User: An arginine on a strand of a bacterial YdhG-like domain-containing protein forms a salt bridge with an 87-residue minibinder. What else does the binder touch?

Target: MGKLAEIKTKETDASIEDFINSVASEQKQKDSFTLIQLMQKLTMDNPKIWGTSIIGFGKLRYKSPSSGREVDWFKIGFSPRKANLTIYLCGDVKAQASSLEKLGKHKTGGGCIYINKLSDIDIKVLEEMLTTALSTKQ

Starting binder: GLPTPDELLELAEKDLAEAYVKLAEMALNGEKLTKEQAEEFQAFVNSPNFAFMLAQLDDEENEVIYEYYTKFGDMTAEQLLEYLENQ

Co-folded model of the target and the binder:
Amino acid sequence: MGKLAEIKTKETDASIEDFINSVASEQKQKDSFTLIQLMQKLTMDNPKIWGTSIIGFGKLRYKSPSSGREVDWFKIGFSPRKANLTIYLCGDVKAQASSLEKLGKHKTGGGCIYINKLSDIDIKVLEEMLTTALSTKQ
Amino acid sequence: GLPTPDELLELAEKDLAEAYVKLAEMALNGEKLTKEQAEEFQAFVNSPNFAFMLAQLDDEENEVIYEYYTKFGDMTAEQLLEYLENQ
Repeated sequence: MGKLAEIKTKETDASIEDFINSVASEQKQKDSFTLIQLMQKLTMDNPKIWGTSIIGFGKLRYKSPSSGREVDWFKIGFSPRKANLTIYLCGDVKAQASSLEKLGKHKTGGGCIYINKLSDIDIKVLEEMLTTALSTKQ
Repeated sequence: GLPTPDELLELAEKDLAEAYVKLAEMALNGEKLTKEQAEEFQAFVNSPNFAFMLAQLDDEENEVIYEYYTKFGDMTAEQLLEYLENQ
């Protein structure tokens, strides 16, 4: 059994507006505000910066099944990254295969959906997928 | 079922997120993985719990994992092994 790693990504009080304004892509800035409106509506929680670059919504107490470690975590979120917009469903994306077929241009991996821009996808399908992901959280 | 994070961690005593970035870097660099490594890594990176690991990574590390998904994300472990054998 190895030593437990330090949890690097924690909820912060960093300014959402300052973070989004620092994102070089104007298109990603606009998409970020759209995602904030959507995720705030779905969770009824205000956005918070987690770590350096994740805008997370909601809070739950996650207990690792492997280590027993308990950490605060967000329910859903996104990160405007250089190469993509990472959307964190934090759940079984493969279980939503029919929605993925309707979603538009994307990649998946690790409970995440990766897109280039919101105009590449159907935001109503994304809303459905996020709603499904939220319904499975405790 | 799919391998748990603990099963993969027995291969390294380091930060779990760092271990996965290293495996992704090995594959991207054309380094050979064992059959067990390829199977475990492909199963784990598709697991619902992997999102928590991705959230631990900084921007540079996230770019490595994103490049891995772009290049290898749709491959089975067998396809990945065959690709790496030909590097």

Expert: That arginine is target Arg81, paired with binder Asp59. The binder's fourth helix lies against target Tyr62, Trp73 and the Gly110 loop, while its fifth reaches target Asn84 and Tyr114. The complexes are all models, so every binding outcome is a prediction rather than a measurement.

User: Does Ala17→Pro/Val45→Ile/Leu54→Asp reduce the binder's affinity for the target?

Expert: No, it raises the predicted affinity and becomes the best design so far. Leu54 only grazes the target, whereas Asp54 hydrogen-bonds to target Tyr88 and Tyr114 and, through its backbone, to Arg81. Ile45 keeps the backbone bond to target Gly110, and position 17 has no lasting contact either way. A carboxylate suits tyrosine hydroxyls, but the pose also shifts, bringing in the binder's first helix, so credit stays with the set.

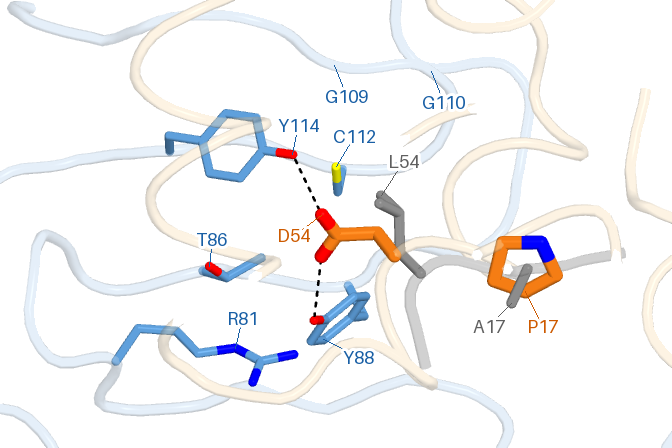
Leu54→Asp and Ala17→Pro, with old side chains gray, new ones orange, and target residues including Arg81, Tyr88 and Tyr114 blue. Throughout, dashed lines are the polar contacts of just the one model drawn; a bond that most other predictions lack is treated as absent in the text.

User: Building on that, does Leu57→Gly/Glu63→Pro represent an improvement?

Expert: No, a large predicted regression, with no reliable pose. Leu57's backbone bonds to target Arg81, and Glu63 forms a salt bridge with target Lys82. Glycine may loosen the binder's loop, while proline may distort its fifth helix.

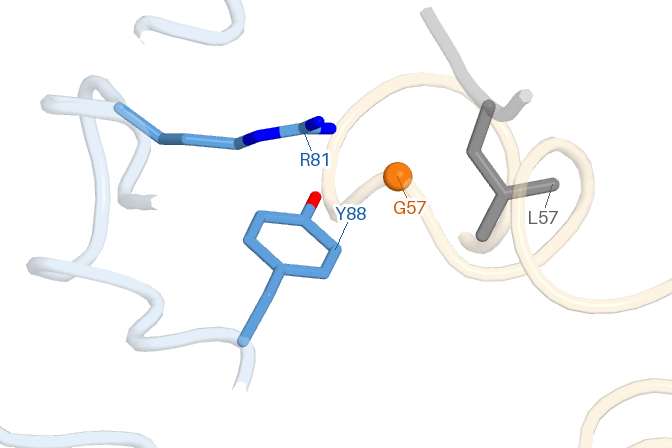
Leu57→Gly beside target Arg81 and Tyr88.

User: What's the effect of Ser47→Tyr/Asp59→Gln?

Expert: Negative, strongly so in the prediction. The binder cannot be placed with confidence. Glutamine lacks the charge that pairs Asp59 with target Arg81, and tyrosine may crowd target Gly110 and Gly111, which Ser47 just brushes.

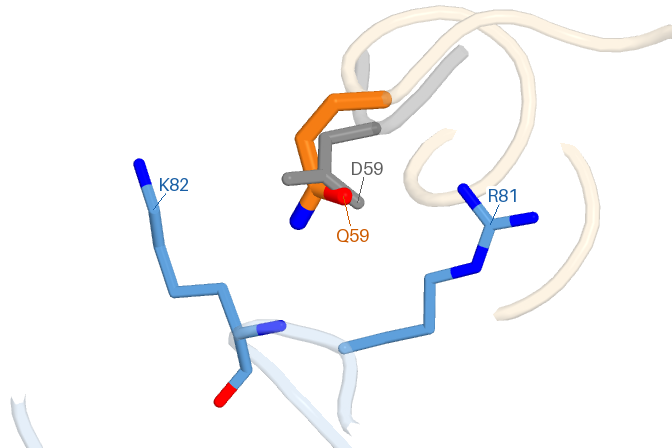
Asp59→Gln beside target Arg81 and Lys82.

User: Does Glu63→Asp/Tyr66→His reduce affinity?

Expert: Yes, it is predicted to. The shorter Asp63 loses the salt bridge to target Lys82. His66 still rests on target Tyr114 and hydrogen-bonds to Asn84, but gives up tyrosine's packing against Ala83 and Asn84. Binder Tyr69 also loses its bond to target Gly110. Reduced reach is a plausible cause.

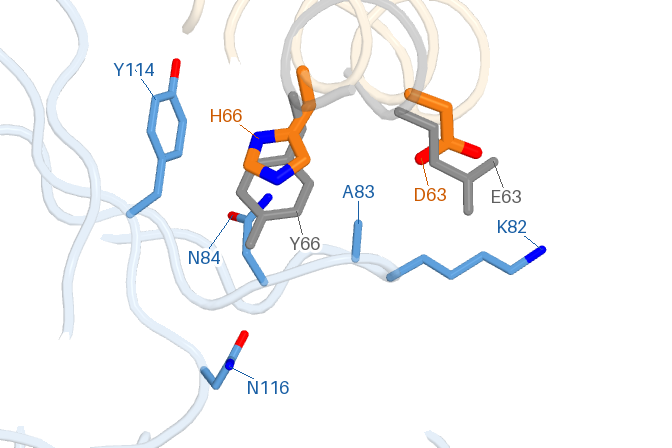
Tyr66→His and Glu63→Asp with target Lys82, Ala83, Asn84 and Tyr114.

User: Is the Ala51→Ser/Asp54→Ser/Asn62→Ile variant an improvement?

Expert: No, predicted binding is far worse, and the pose is uncertain. Serine may be too short to replace Asp54 between target Tyr88 and Tyr114, and isoleucine's side chain cannot copy Asn62's hydrogen bond to target Asn84. Ser51 also adds a hydroxyl where alanine fits against target Gly111.

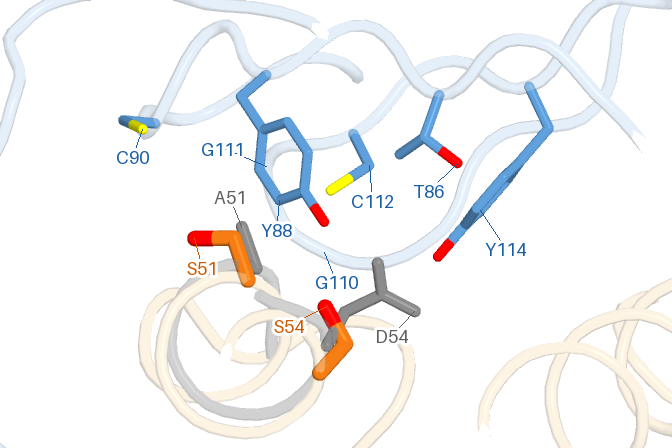
Ala51→Ser and Asp54→Ser with target Tyr88, Gly110, Gly111 and Tyr114.

User: What does Pro48→Glu/Tyr69→Leu do to binding?

Expert: Positive, by a large predicted margin, making this the best design so far. Glu48 keeps proline's packing against target Gly91 and Asp92 and adds a hydrogen bond to the latter's backbone, despite their like charges. Leu69 retains target Tyr114 but releases Thr108, Gly109 and Gly110. Binder Phe50 now meets target Gly109 and Tyr114, so the smaller leucine may let its neighbors settle closer, though neither mutation is tested alone.

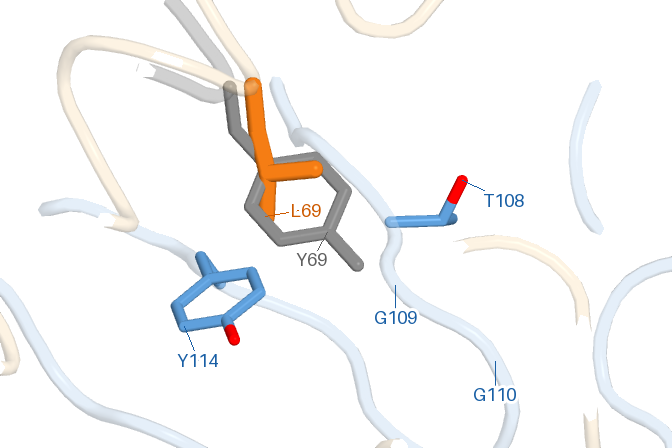
Tyr69→Leu with target Thr108, Gly109, Gly110 and Tyr114.

User: Does Ala55→Tyr/Asp59→Gln lower affinity?

Expert: Yes, predicted affinity falls sharply, and no dependable complex emerges. Ala55 nestles against target Trp73 and Tyr88, probably leaving no room for a ring. Gln59 again removes the charge facing target Arg81, so either could be responsible.

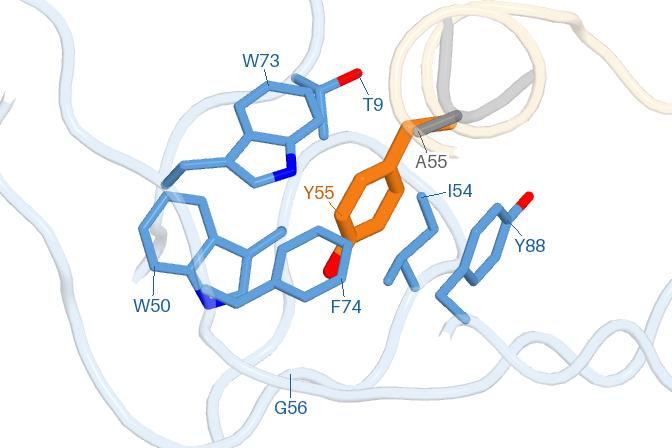
Ala55→Tyr laid onto the earlier pose, with target Thr9, Trp73 and Tyr88.

User: Does Leu9→Glu/Asn62→Trp improve binding?

Expert: No, it is a predicted regression. Glu9 loses leucine's packing against target Arg69 and Val71. Trp62 spreads over target Arg81, Ala83, Asn84 and Tyr114 but forfeits the hydrogen bond to Asn84, and binder Asp54 loses its backbone bond to target Arg81. The added surface apparently fails to compensate.

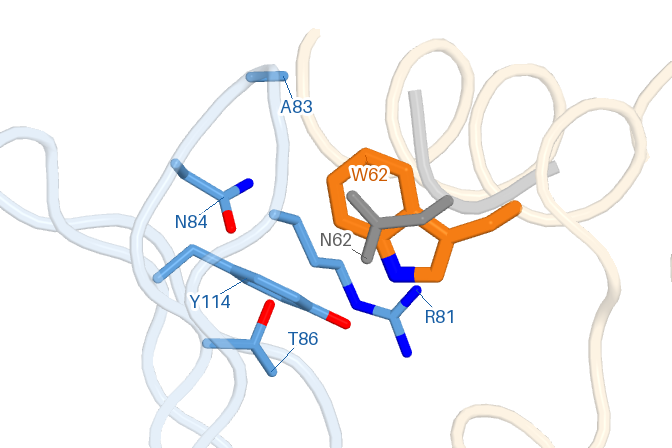
Asn62→Trp with target Arg81, Ala83, Asn84 and Tyr114.

User: What's the effect of Leu2→Tyr/Asp6→Ser/Glu63→Ile?

Expert: Neutral, as predicted binding hardly moves, and the mutations are not kept. Position 2 leaves target Lys137, position 6 loses hydrogen bonds to target Ser64 and Ser66, and position 63 loosens against target Ala83. Binder Phe52 gains target Ile7. The lost contacts seem peripheral.

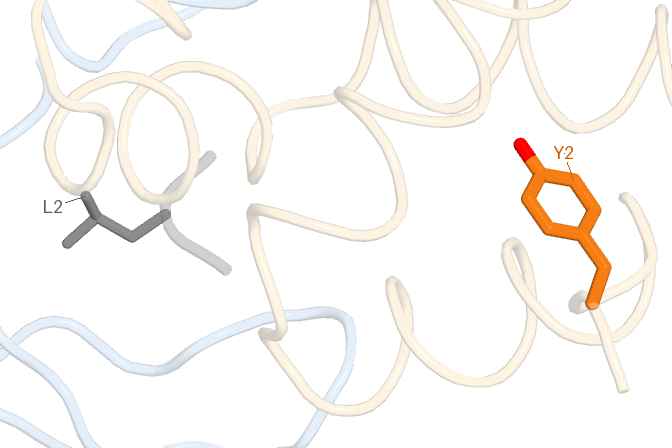
Leu2→Tyr, with the old binder laid onto the new pose and no target residue near enough to draw.

User: Does Glu13→Val/Leu57→Asp reduce affinity?

Expert: Yes, greatly in the prediction, which finds no trustworthy pose. Valine cannot keep Glu13's salt bridge to target Arg69. Leu57 bonds to target Arg81 through its backbone, so any harm from aspartate may come indirectly, through the loop's shape.

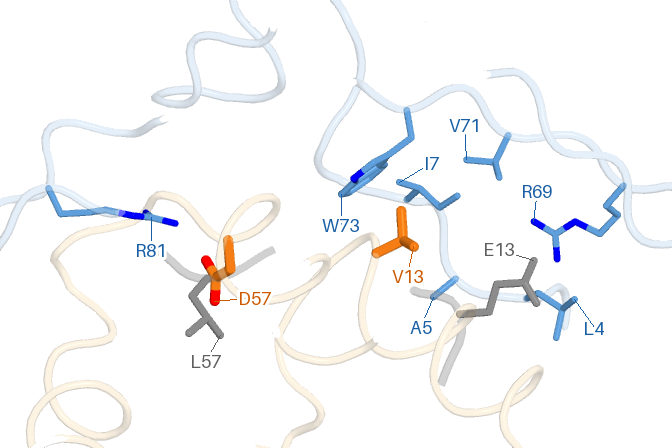
Glu13→Val and Leu57→Asp laid onto the earlier pose, with target Leu4, Arg69 and Arg81.

User: Is Glu13→Lys/Ser47→Val/Glu48→Gly an improvement?

Expert: No, a large computed regression. Lys13 loses target Leu4 and Arg69, Val47 drops serine's light touch on the target's glycine loop, and Gly48 loses target Gly91 and Asp92. The pose shifts, breaking binder Ala51's backbone bond to target Gly110. Glycine may destabilize the start of the fourth helix.

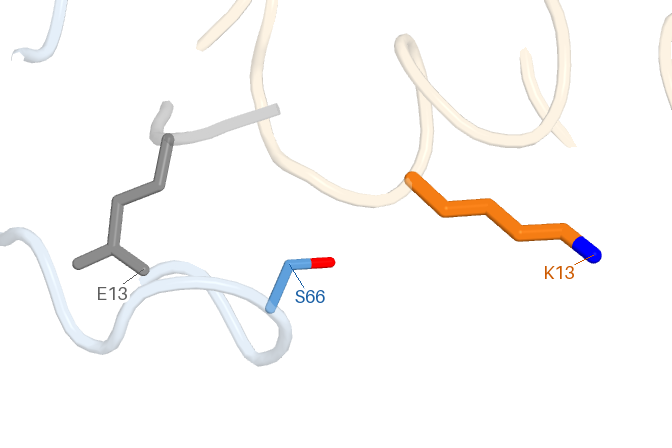
Glu13→Lys near target Ser66, with the old binder laid onto the new pose.

User: And Leu2→Asp/Ala55→Leu?

Expert: Negative, with a steep predicted loss and no settled pose. Leu2's contact with target Lys137 seemed dispensable earlier, so suspicion falls on Leu55 crowding target Trp73 and Tyr88, although the new charge at position 2 cannot be excluded.

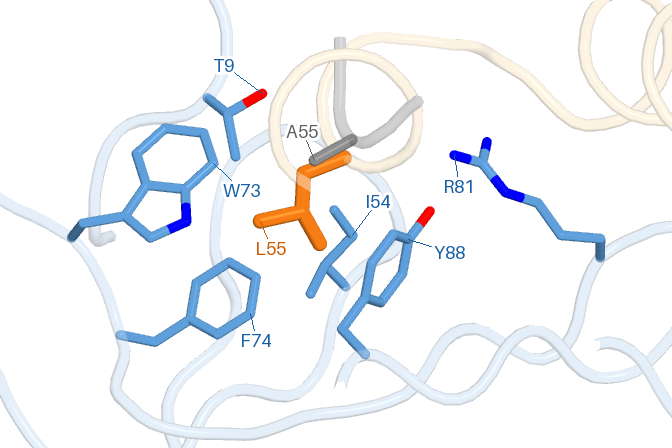
Ala55→Leu laid onto the earlier pose, with target Thr9, Trp73 and Tyr88.

User: Does Phe50→Asp/Leu57→Phe/Ile65→Thr weaken binding?

Expert: Yes, it is expected to weaken it severely, and the binder's placement is unclear. Phe50 covers target Gly109, Gly110, Cys112 and Tyr114, where burying a charge is probably costly. Phe57 may also disturb the loop that bonds to target Arg81, while Ile65 only skims target Tyr114.

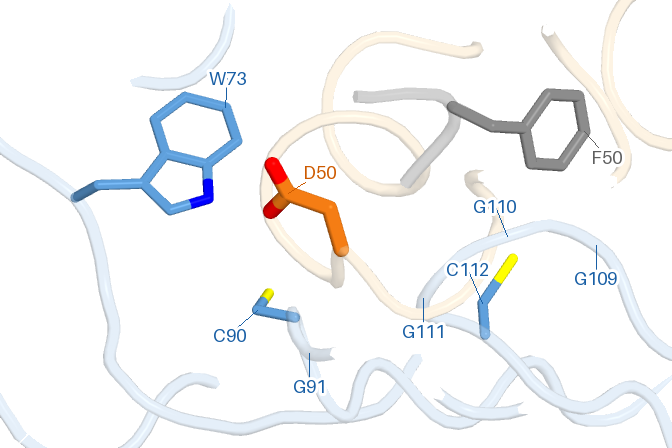
Phe50→Asp laid onto the earlier pose, with target Gly109, Gly110 and Cys112.

User: Does Glu13→Lys/Leu81→Ala represent an improvement?

Expert: Yes, a predicted improvement, and it becomes the best design so far. Lys13 gives up target Leu4 and Arg69, merely brushing Ser66 and Ser67. Binder Asp15 takes over the salt bridge to target Arg69 and hydrogen-bonds to Ser64 and Ser67. Binder position 81 has no stable contact before or after. The handover may explain the gain, and suggests that the earlier Lys13 variant suffered from its accompanying mutations.

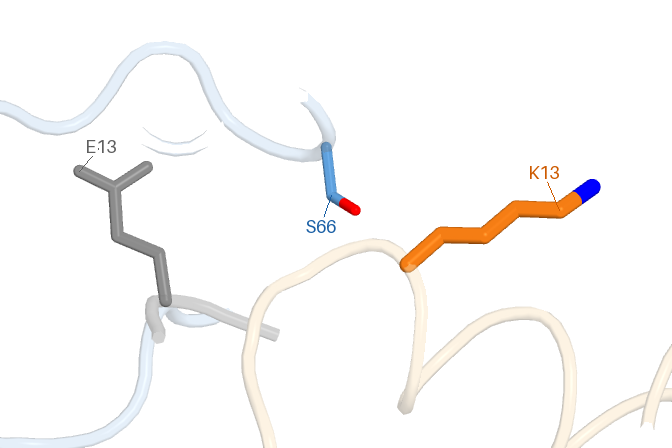
Glu13→Lys beside target Ser66, with the old binder laid onto the new pose.

User: What's the effect of Phe50→Gln/Asp59→His?

Expert: Negative, and heavily so in the model. Gln50 leaves the surface phenylalanine covers, and His59 only grazes target Arg81 in place of a salt bridge. The binder shifts, losing Ile45's bond to target Gly110 and Asp15's bridge to target Arg69. Both mutations plausibly remove anchors.

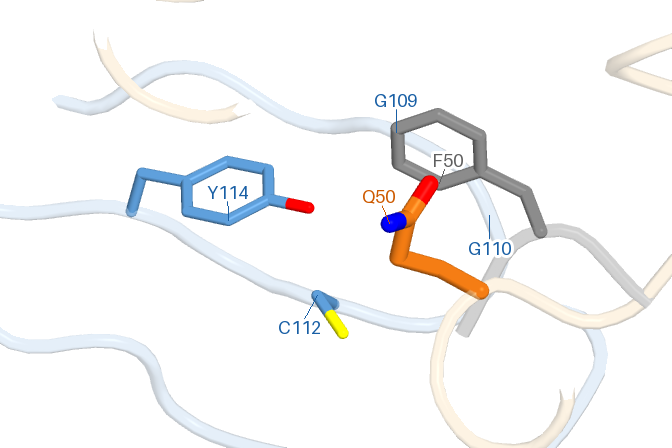
Phe50→Gln with target Gly109, Gly110, Cys112 and Tyr114.

User: Does Phe52→Met/Leu57→Tyr reduce affinity?

Expert: Yes, the predicted drop is large. In a shifted pose, Met52 keeps target Tyr62 and Val71 but trades Ile7 and Trp73 for more polar neighbors. Tyr57 loses the backbone bond to target Arg81. A flat ring at position 52 may suit that aromatic patch better, but the two effects cannot be separated.

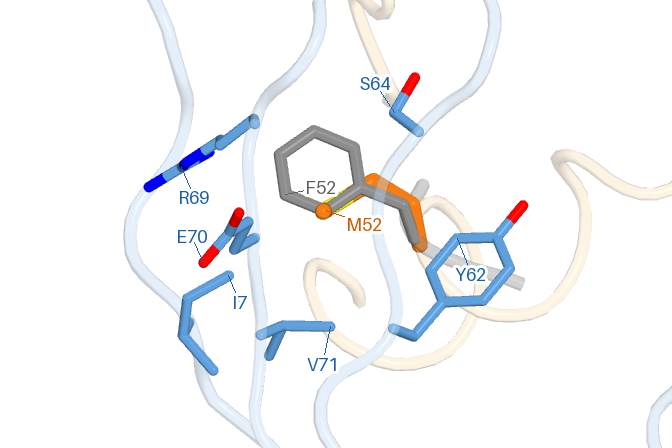
Phe52→Met with target Ile7, Tyr62, Arg69 and Val71, the old binder laid onto the new pose.

User: Is Ala51→Gln/Leu69→His an improvement?

Expert: No, a large predicted regression, without a convincing pose. Ala51 sits against target Gly111 and bonds backbone to backbone with Gly110, an approach that glutamine may obstruct. Histidine also puts a polar ring where Leu69 leans on target Tyr114.

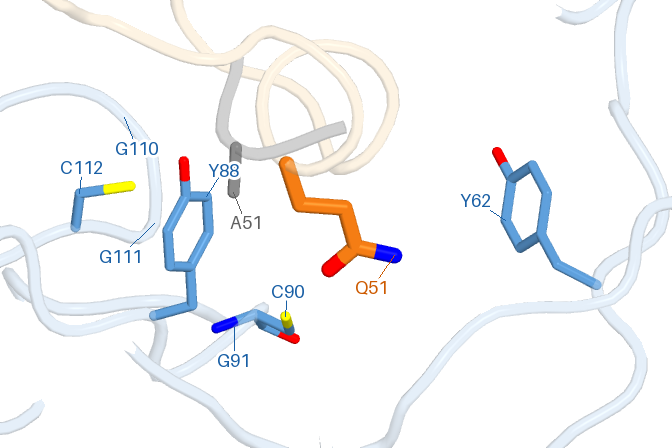
Ala51→Gln with target Cys90, Gly110 and Gly111.

User: Which design is best overall, and what does this target want from a binder?

Expert: The best carries Glu13→Lys/Ala17→Pro/Val45→Ile/Pro48→Glu/Leu54→Asp/Tyr69→Leu/Leu81→Ala. It is predicted to bind far better than the start, with a confidently modeled interface.

Its sequence: GLPTPDELLELAKKDLPEAYVKLAEMALNGEKLTKEQAEEFQAFINSENFAFMDAQLDDEENEVIYEYLTKFGDMTAEQLAEYLENQ

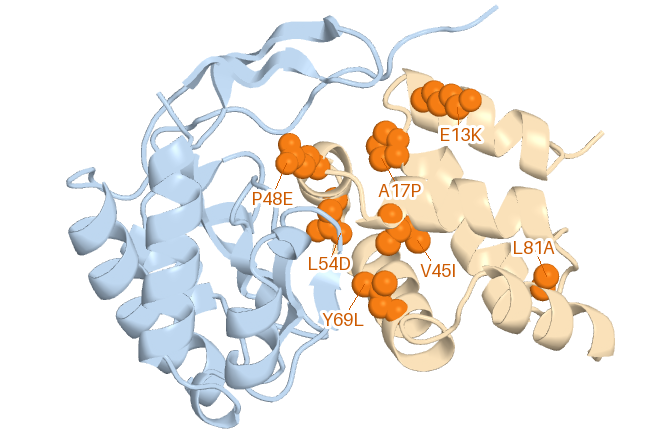
The whole complex, with the target pale blue, the binder pale orange and side chains that differ from the start as orange spheres.

Because the mutations come in groups, preferences at single positions are inferences. The predictions favor a closely fitted fourth helix, with aromatic Phe50 over target Gly109 and Tyr114, and Phe52 against target Tyr62 and Trp73. They favor alanine at binder positions 51 and 55, small enough to let the backbone bond to target Gly110 and Thr9.

Around that core, they favor matched polar groups: binder Asp54 for target Tyr88 and Tyr114, Asp59 for target Arg81, Asn62 for target Asn84 and Thr86, and Asp15 for target Arg69. Binder Glu48 and Leu69 are favored as a pair, and Leu57 is worth keeping in the loop whose backbone meets target Arg81.

Binder positions 2, 6 and 63 appear to allow some variation. The predictions argue against bulk at 51, 55 or 62, polar replacements at 50, loss of the negative charge at 54 or 59, and new glycines or prolines in the fourth and fifth helices or the loop between them.